Point swaps in a minibinder against a bacterial decarboxylase, round by round

The target is 2-oxo-4-hydroxy-4-carboxy-5-ureidoimidazoline decarboxylase from Bacteria; the stretch used here may be one domain of it.

Target sequence: MKLQQFNQASAAEARTLIAHCVALEDWITALVAQRPYHTVERLLQRSDALARQWEGAVLSQALSAHPRIGERGQGRGKEVQLSAGEQSGVNADDDRLKQALHVGNIAYERRFGRVFLIRAKGRSGEEILAELHRRLDNDAQQEQQEALAQLREITLLRLKETFR

Starting binder: DLFDEFAAVWRRHRRGRLSGDDFVLEAVRLSKRARRLAPRSPEAAESFQLIVIFANSYFATQGEEGARLARLYNALLRQ

Modelled complex:
Amino acid sequence: MKLQQFNQASAAEARTLIAHCVALEDWITALVAQRPYHTVERLLQRSDALARQWEGAVLSQALSAHPRIGERGQGRGKEVQLSAGEQSGVNADDDRLKQALHVGNIAYERRFGRVFLIRAKGRSGEEILAELHRRLDNDAQQEQQEALAQLREITLLRLKETFR
Amino acid sequence: DLFDEFAAVWRRHRRGRLSGDDFVLEAVRLSKRARRLAPRSPEAAESFQLIVIFANSYFATQGEEGARLARLYNALLRQ
């Protein structure tokens, strides 16, 4: 999409052009209201400045549109099989990773009360699992800040792709 | 909830406050408790399933020491 199209659109149309980046009305409204942008780089800089003002309250709103990692292509993946401790090693590597991510997501959600948020582009499944285990050890305040940082990265990536 | 107790024990282990062997002993204790309660508690049945999967998937990420701990965990759980 061309930057000039975004700058010249009605406020209603401009909102629809960027709403997929993050489900946060205040960010959408402020970004649209601060048009025109001279360059895509300036648009991205303004987006980032707005996103750096986000506090923990926005996480629940933004996550309403974000799927669980590891389940995106398969919905609610395979059911976890109950095992008497002898299931270890019976699954293929992909199945074990999916199961590990599924259980890790459950642990994260029970501990922090929200879905696990991470920029997945550019990371392997093993890297994502390692991050999930590391972040499970965070206290609530540290994890809130990491989750907000990941939300900023995802939003910026989507905005870049929108104006590519 | 028994999975929450397990997760707290696991965090102590990650922070170096509990050895791998002692983590396995605690994980087995919690797993056996959840299994014993499972016939009369859907929550305990779920906790058992979550503990077993989390422990074994975590051990799988920990190299040769993880493989040793997984064998120990599963052997003790069978007793």
């Amino acid at each position: 999409m061309k930057l000039q199209q975004f700058n010249q659109a009605s406020a209603a149309e401009a909102r629809t052009l960027i709403a997929h980046c993050v489900a946060l009305e205040d960010w959408i409204t402020a970004l649209v209201a601060q048009r025109p942008y001279h360059t895509v780089e300036r648009l991205l800089q303004r987006s980032d400045a707005l996103a750096r003002q986000w506090e923990g309250a926005v996480l629940s709103q933004a996550l309403s549109a974000h799927p669980r990692i590891g389940e995106r292509g398969q919905g609610r993946g395979k059911e976890v099989q109950l095992s008497a401790g002898e299931q270890s090693g019976v699954n293929a590597d992909d199945d074990r990773l999916k199961q590990a991510l599924h259980v890790g997501n459950i642990a994260y959600e029970r501990r922090f009360g929200r879905v696990f948020l991470i920029r997945a582009k550019g990371r392997s499944g093993e890297e994502i699992l390692a991050e999930l285990h590391r972040r499970l050890d965070n206290d609530a305040q540290q994890e809130q800040q990491e989750a907000l940082a990941q939300l900023r990265e995802i939003t910026l990536l989507r905005l870049k792709e929108t104006f590519r | 909830d028994l999975f929450d107790e397990f997760a707290a024990v696991w965090r102590r282990h990650r922070r170096g406050r509990l050895s791998g062997d002692d983590f396995v002993l605690e994980a087995v204790r919690l797993s056996k408790r959840a299994r014993r309660l499972a016939p009369r508690s859907p929550e305990a049945a779920e906790s058992f399933q979550l503990i077993v999967i989390f422990a074994n998937s975590y051990f799988a990420t920990q190299g040769e020491e993880g493989a040793r701990l997984a064998r120990l965990y599963n052997a003790l759980l069978r007793q």

Nothing here was measured at the bench: the structures and the binding outcomes are all computational predictions.

Round 1. When you put A7L into the binder, its predicted affinity for the target rises. Position 7 is in the binder's helix 1, and the original alanine has no steady contact with the target. The leucine reaches the target's A107 and packs against it, while the binder's F54, over in helix 3, now also packs on the target's H133. My inference is that a larger greasy side chain buries more nonpolar surface next to that alanine. A7L is carried forward, so the baseline now has L7.

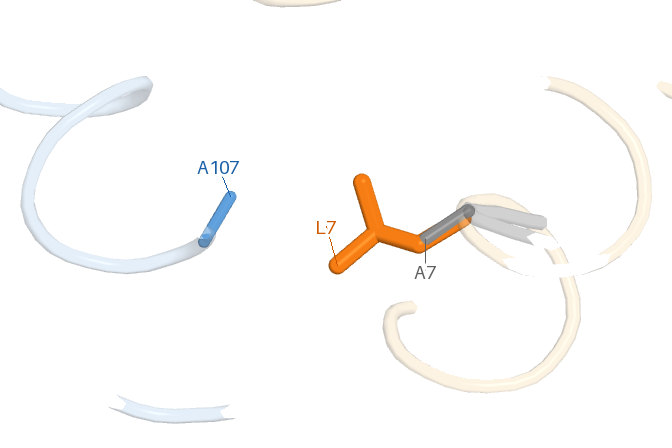
Close-up of A7L, with the old side chain in gray, the new one in orange and the target's A107 in blue. In every panel, a dashed line is a polar contact in that particular model; the text counts only contacts that most of the models share.

Round 2. Under R11H, predicted binding to the target is about the same. R11 is also in helix 1, where it forms a salt bridge with the target's D137 but also lies against the target's R111, another positive charge. Histidine still packs on R111 and keeps hold of D137 through a hydrogen bond. A plausible reading is that losing the salt bridge is offset by easing the repulsion with R111. The swap isn't kept, and the baseline stays as it was.

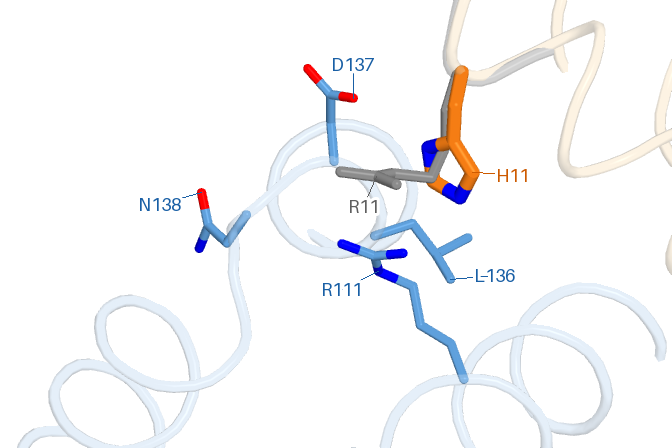
Close-up of R11H with the target's R111, L136, D137 and N138.

Round 3. Following R11Q, the complex with the target is predicted to be about equally stable. This is the same spot in helix 1, now with a neutral, polar side chain. Glutamine gives up the salt bridge to the target's D137 and the packing on R111, but it makes a hydrogen bond to D137. The same trade-off would fit here: a weaker link to the acid, but no like charge facing R111. The baseline again keeps R11.

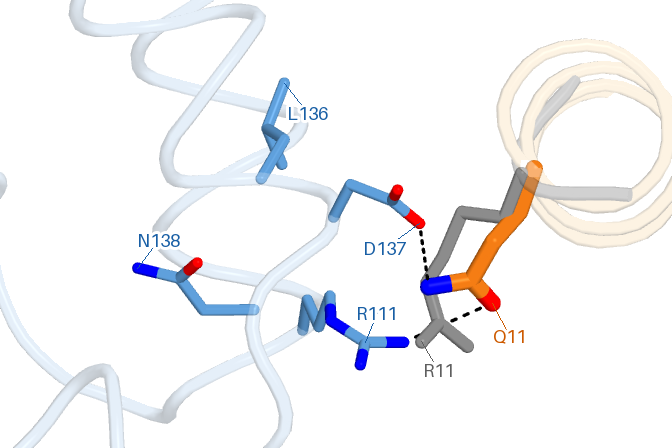
Close-up of R11Q with the target's R111, L136, D137 and N138.

Round 4. If I had to sum up L50R in a word, it'd be better, as far as the predictions go. L50 is in helix 3, packed on the target's V103 and I106. Arginine still packs on both, presumably through the greasy part of its long side chain. It also ends up near the target's R110, a like charge, and the binder's F3 no longer packs on R110. Those contacts don't account for the gain, so treat it as an observation. L50R joins the baseline.

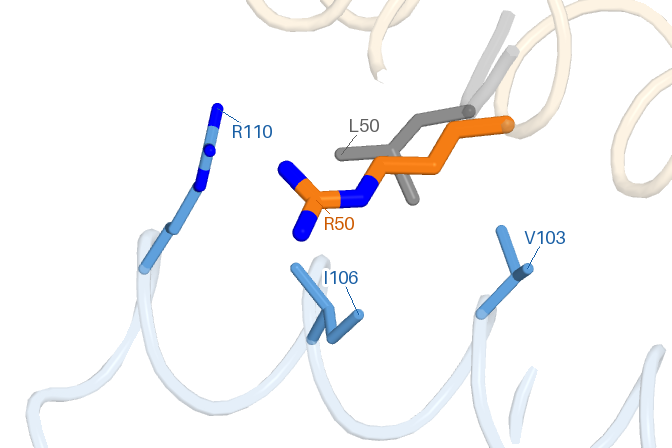
Close-up of L50R with the target's V103, I106 and R110.

Round 5. With R11Y, F54Y and S57M installed, the binder is predicted to prove far inferior. In the baseline, R11 bridges to the target's D137, F54 packs on V103, H133 and L136, and S57 rests on A100. With all three changed, the model no longer settles on a reliable placement, so there are no new contacts to interpret. One possible factor is that F54Y adds a polar hydroxyl where the phenylalanine has greasy neighbors, but the three swaps came together and none can be singled out. The baseline is unchanged.

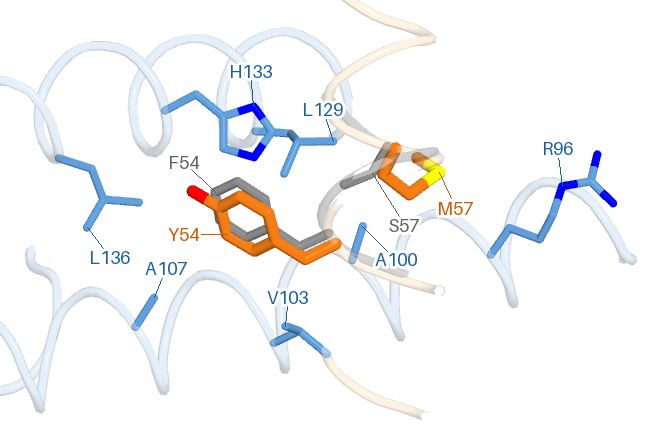
Close-up of F54Y and S57M with the target's R96, A100, V103, A107, L129, H133 and L136.

Round 6. When you put L7E into the binder, predicted affinity for the target falls sharply. This revisits the helix 1 position from round 1, where L7 packs on the target's A107. Glutamate makes only slight contact with A107, R111 and L136. Elsewhere the binder's R14 gains a salt bridge with the target's D137, while R15 loses one with D139. The likely problem is a charged side chain replacing a greasy one beside an alanine. L7 stays in the baseline.

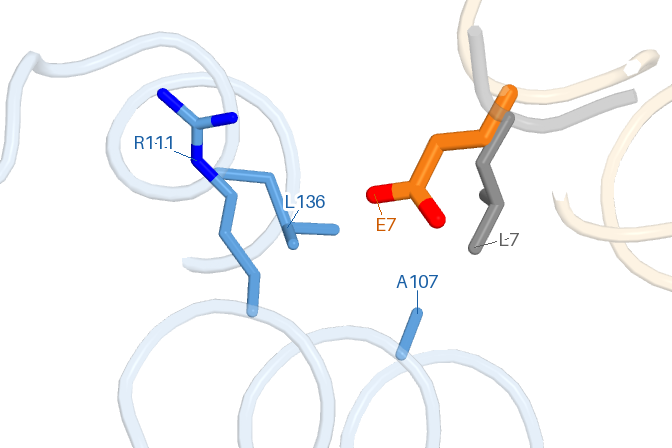
Close-up of L7E with the target's A107, R111 and L136.

Round 7. Under D4S, R11Q and T61S, predicted binding to the target is far worse. D4, in helix 1, goes from a salt bridge with the target's R110 to a hydrogen bond. Q11 is left with only light contact with R111, L136 and D137, and S61, in helix 3, just grazes H133. The binder's R15 also loses its salt bridge with D139. R11Q alone was about neutral in an earlier baseline, so suspicion shifts toward the other two swaps or the combination, but this round can't separate them. None is kept.

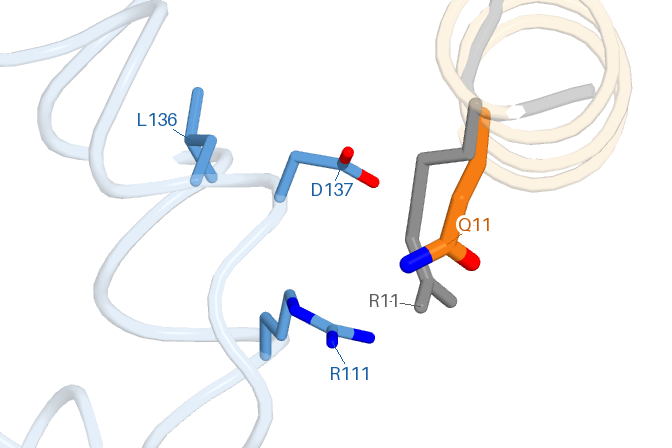
Close-up of R11Q, from the triple swap, with the target's R111, L136 and D137.

Round 8. Following D1S, the complex with the target is predicted to be far less stable. D1 sits in the loop at the very start of the binder and makes a salt bridge with the target's R110. Serine manages a hydrogen bond to the same arginine, and the binder's Y58 stops packing on H133. The simplest inference is that a neutral side chain can't replace the attraction between opposite charges. D1 stays in the baseline.

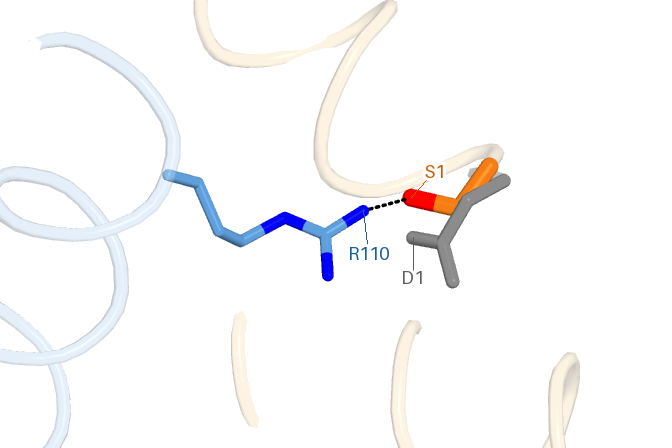
Close-up of D1S with the target's R110.

Round 9. If I had to sum up R14Q in a word, it'd be worse, and by a wide predicted margin. R14, in helix 1, makes only light contact with the target's H133, R134 and D137. Glutamine actually packs on D137, so the contacts alone don't predict such a large drop. What glutamine lacks is the positive charge, which probably suits the neighborhood of an acid like D137. The baseline keeps R14.

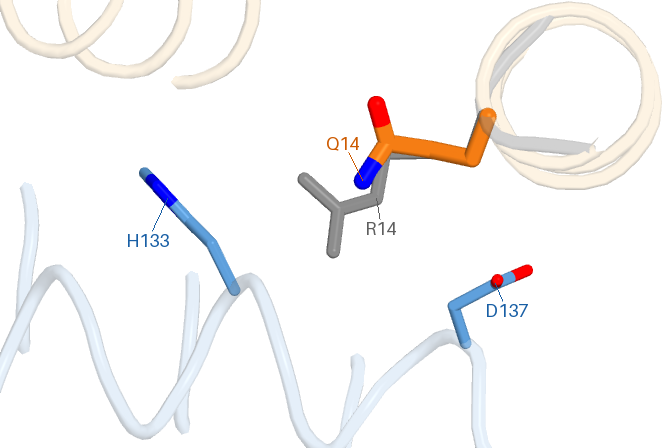
Close-up of R14Q with the target's H133 and D137, the old binder laid onto the new pose.

Round 10. With F3Y installed, the binder is predicted to prove far inferior. F3, near the start of helix 1, packs on the target's V103 and A107. Tyrosine keeps both of those contacts and adds a hydrogen bond to the backbone of V103, which looks like an improvement on paper. The contacts therefore don't explain the loss; a cost for placing a polar hydroxyl in greasy surroundings is one possibility. F3 stays.

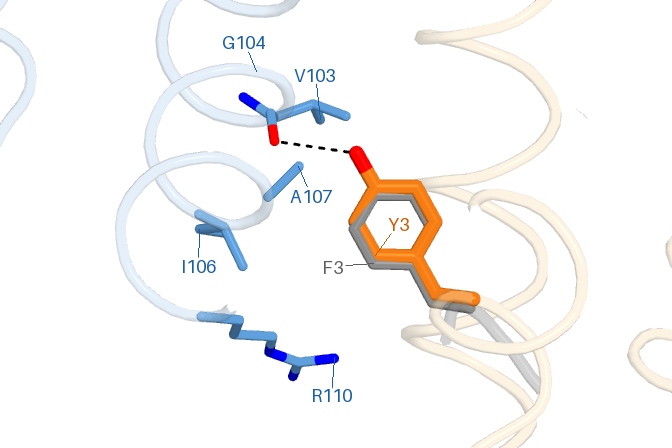
Close-up of F3Y with the target's V103, G104, I106, A107 and R110.

Round 11. When you put D1W into the binder, predicted affinity for the target falls sharply. This is the loop position from round 8, where D1 forms a salt bridge with the target's R110. Tryptophan is much bigger, yet it has only slight contact with that arginine. The likely reason is that the negative charge is gone, and the added aromatic bulk doesn't make up for it. The baseline keeps D1.

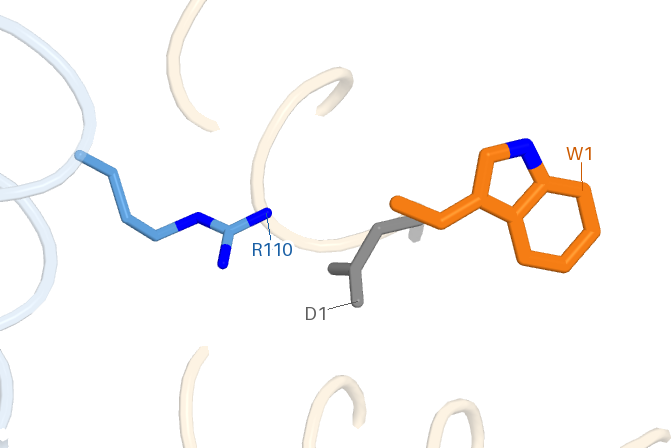
Close-up of D1W with the target's R110.

Round 12. Under L7A, predicted binding to the target is far worse. This puts the original alanine back at position 7, but now with R50 present in helix 3. The packing on the target's A107 disappears. So do the salt bridges from the binder's R11 to D137 and from R15 to D139, along with Y58's packing on H133. Too small a side chain at position 7 is the natural suspect, in line with round 1. L7 stays.

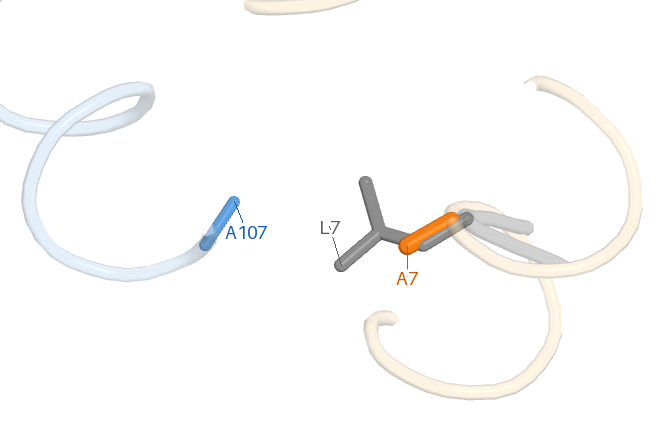
Close-up of L7A with the target's A107.

Round 13. Following W10H, Q49R and A60G, the complex with the target is predicted to be more stable. W10, in helix 1, had packed on the target's H133 and L136, whereas H10 has no steady contact. Positions 49 and 60, in helix 3, have none before or after. Elsewhere, the binder's F54 gains packing on A107, S57 a hydrogen bond to H133, and T61 packing on H133. In exchange, F3 loses A107, and R11 and R15 lose their salt bridges with D137. A shift toward the helix 3 contacts may explain the gain, but no single swap can claim it. All three enter the baseline.

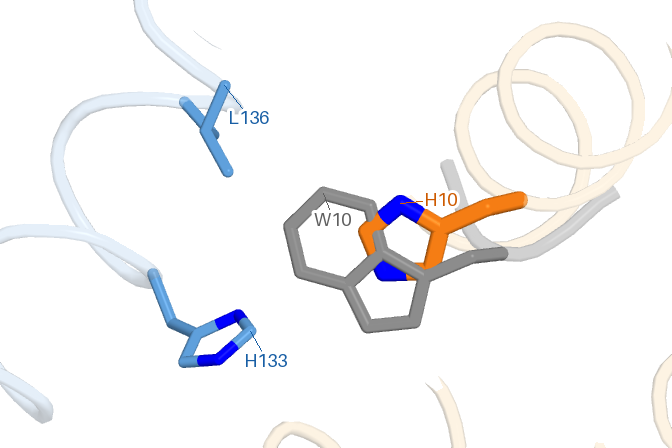
Close-up of W10H, from the triple swap, with the target's H133 and L136.

Round 14. If I had to sum up D1E in a word, it'd be neutral, going by the predictions. Glutamate replaces aspartate in the opening loop and keeps the salt bridge with the target's R110. That fits the idea that the negative charge matters here more than the exact length of the side chain. With no clear gain, the baseline stays with D1.

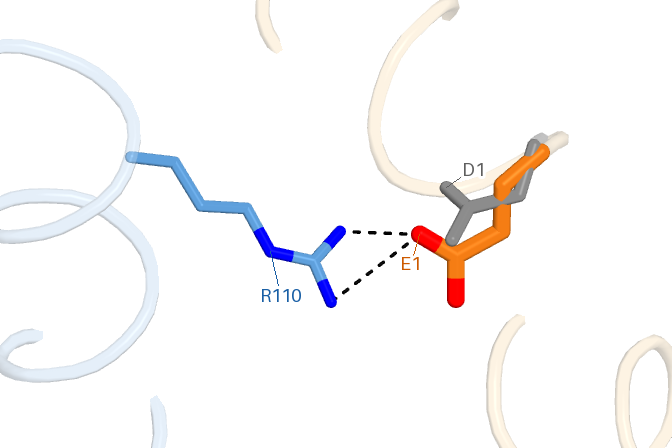
Close-up of D1E with the target's R110.

Round 15. With L7W, R15E and R49M installed, the binder is predicted to prove far inferior. In the baseline, L7 packs on the target's A107, R15 lies near the like-charged R111, and R49 touches nothing steadily. The model finds no trustworthy placement for the triple variant, so its contacts can't be read. Tryptophan may simply be too bulky beside A107, but the swaps weren't tested apart. The baseline is unchanged.

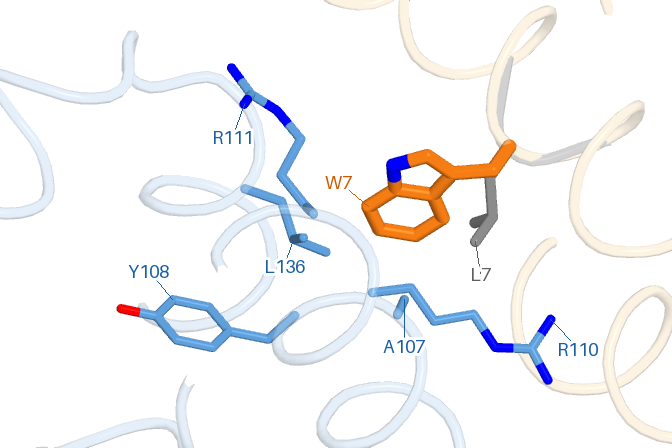
Close-up of L7W with the target's A107, Y108, R110, R111 and L136, the variant laid onto the earlier design's pose.

The overall best is therefore the round 13 design, which carries A7L, L50R, W10H, Q49R and A60G. It is predicted to bind far better than the starting binder.

Final binder: DLFDEFLAVHRRHRRGRLSGDDFVLEAVRLSKRARRLAPRSPEAAESFRRIVIFANSYFGTQGEEGARLARLYNALLRQ

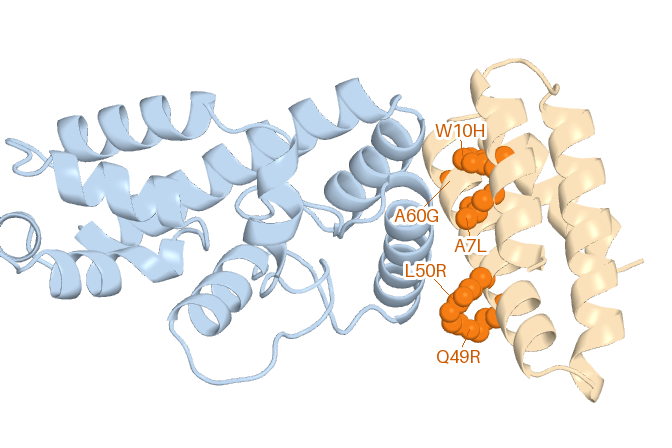
The whole final complex, with the target in pale blue, the binder in pale orange and the side chains that differ from the start as orange spheres.

So what does this target want from a binder, going by these predictions? At position 1, they favor a negative charge facing the target's R110: aspartate and glutamate come out level, while serine and tryptophan fall well behind. D4 bridges to the same arginine and is worth keeping, though its only replacement was tested alongside other swaps.

At position 7, they favor a mid-sized greasy side chain against A107. Leucine beats both alanine and glutamate; tryptophan appeared only in a failed combination, so its verdict is less certain. F3 should stay phenylalanine near V103, since tyrosine is predicted to cost a lot even with an extra hydrogen bond. F54 sits among V103, A107, H133 and L136, and a greasy aromatic looks suitable there, but tyrosine was never tried alone.

Position 14 favors arginine over glutamine near D137. Position 11 is more forgiving: arginine, histidine and glutamine came out about level when swapped singly. At position 50, arginine is favored over leucine, despite the nearby R110, for reasons the contacts don't show. The gain from H10, R49 and G60 belongs to the set until someone separates them.

The main things to avoid are losing the negative charge at position 1, shrinking or charging position 7, and assuming that one more hydrogen bond must help.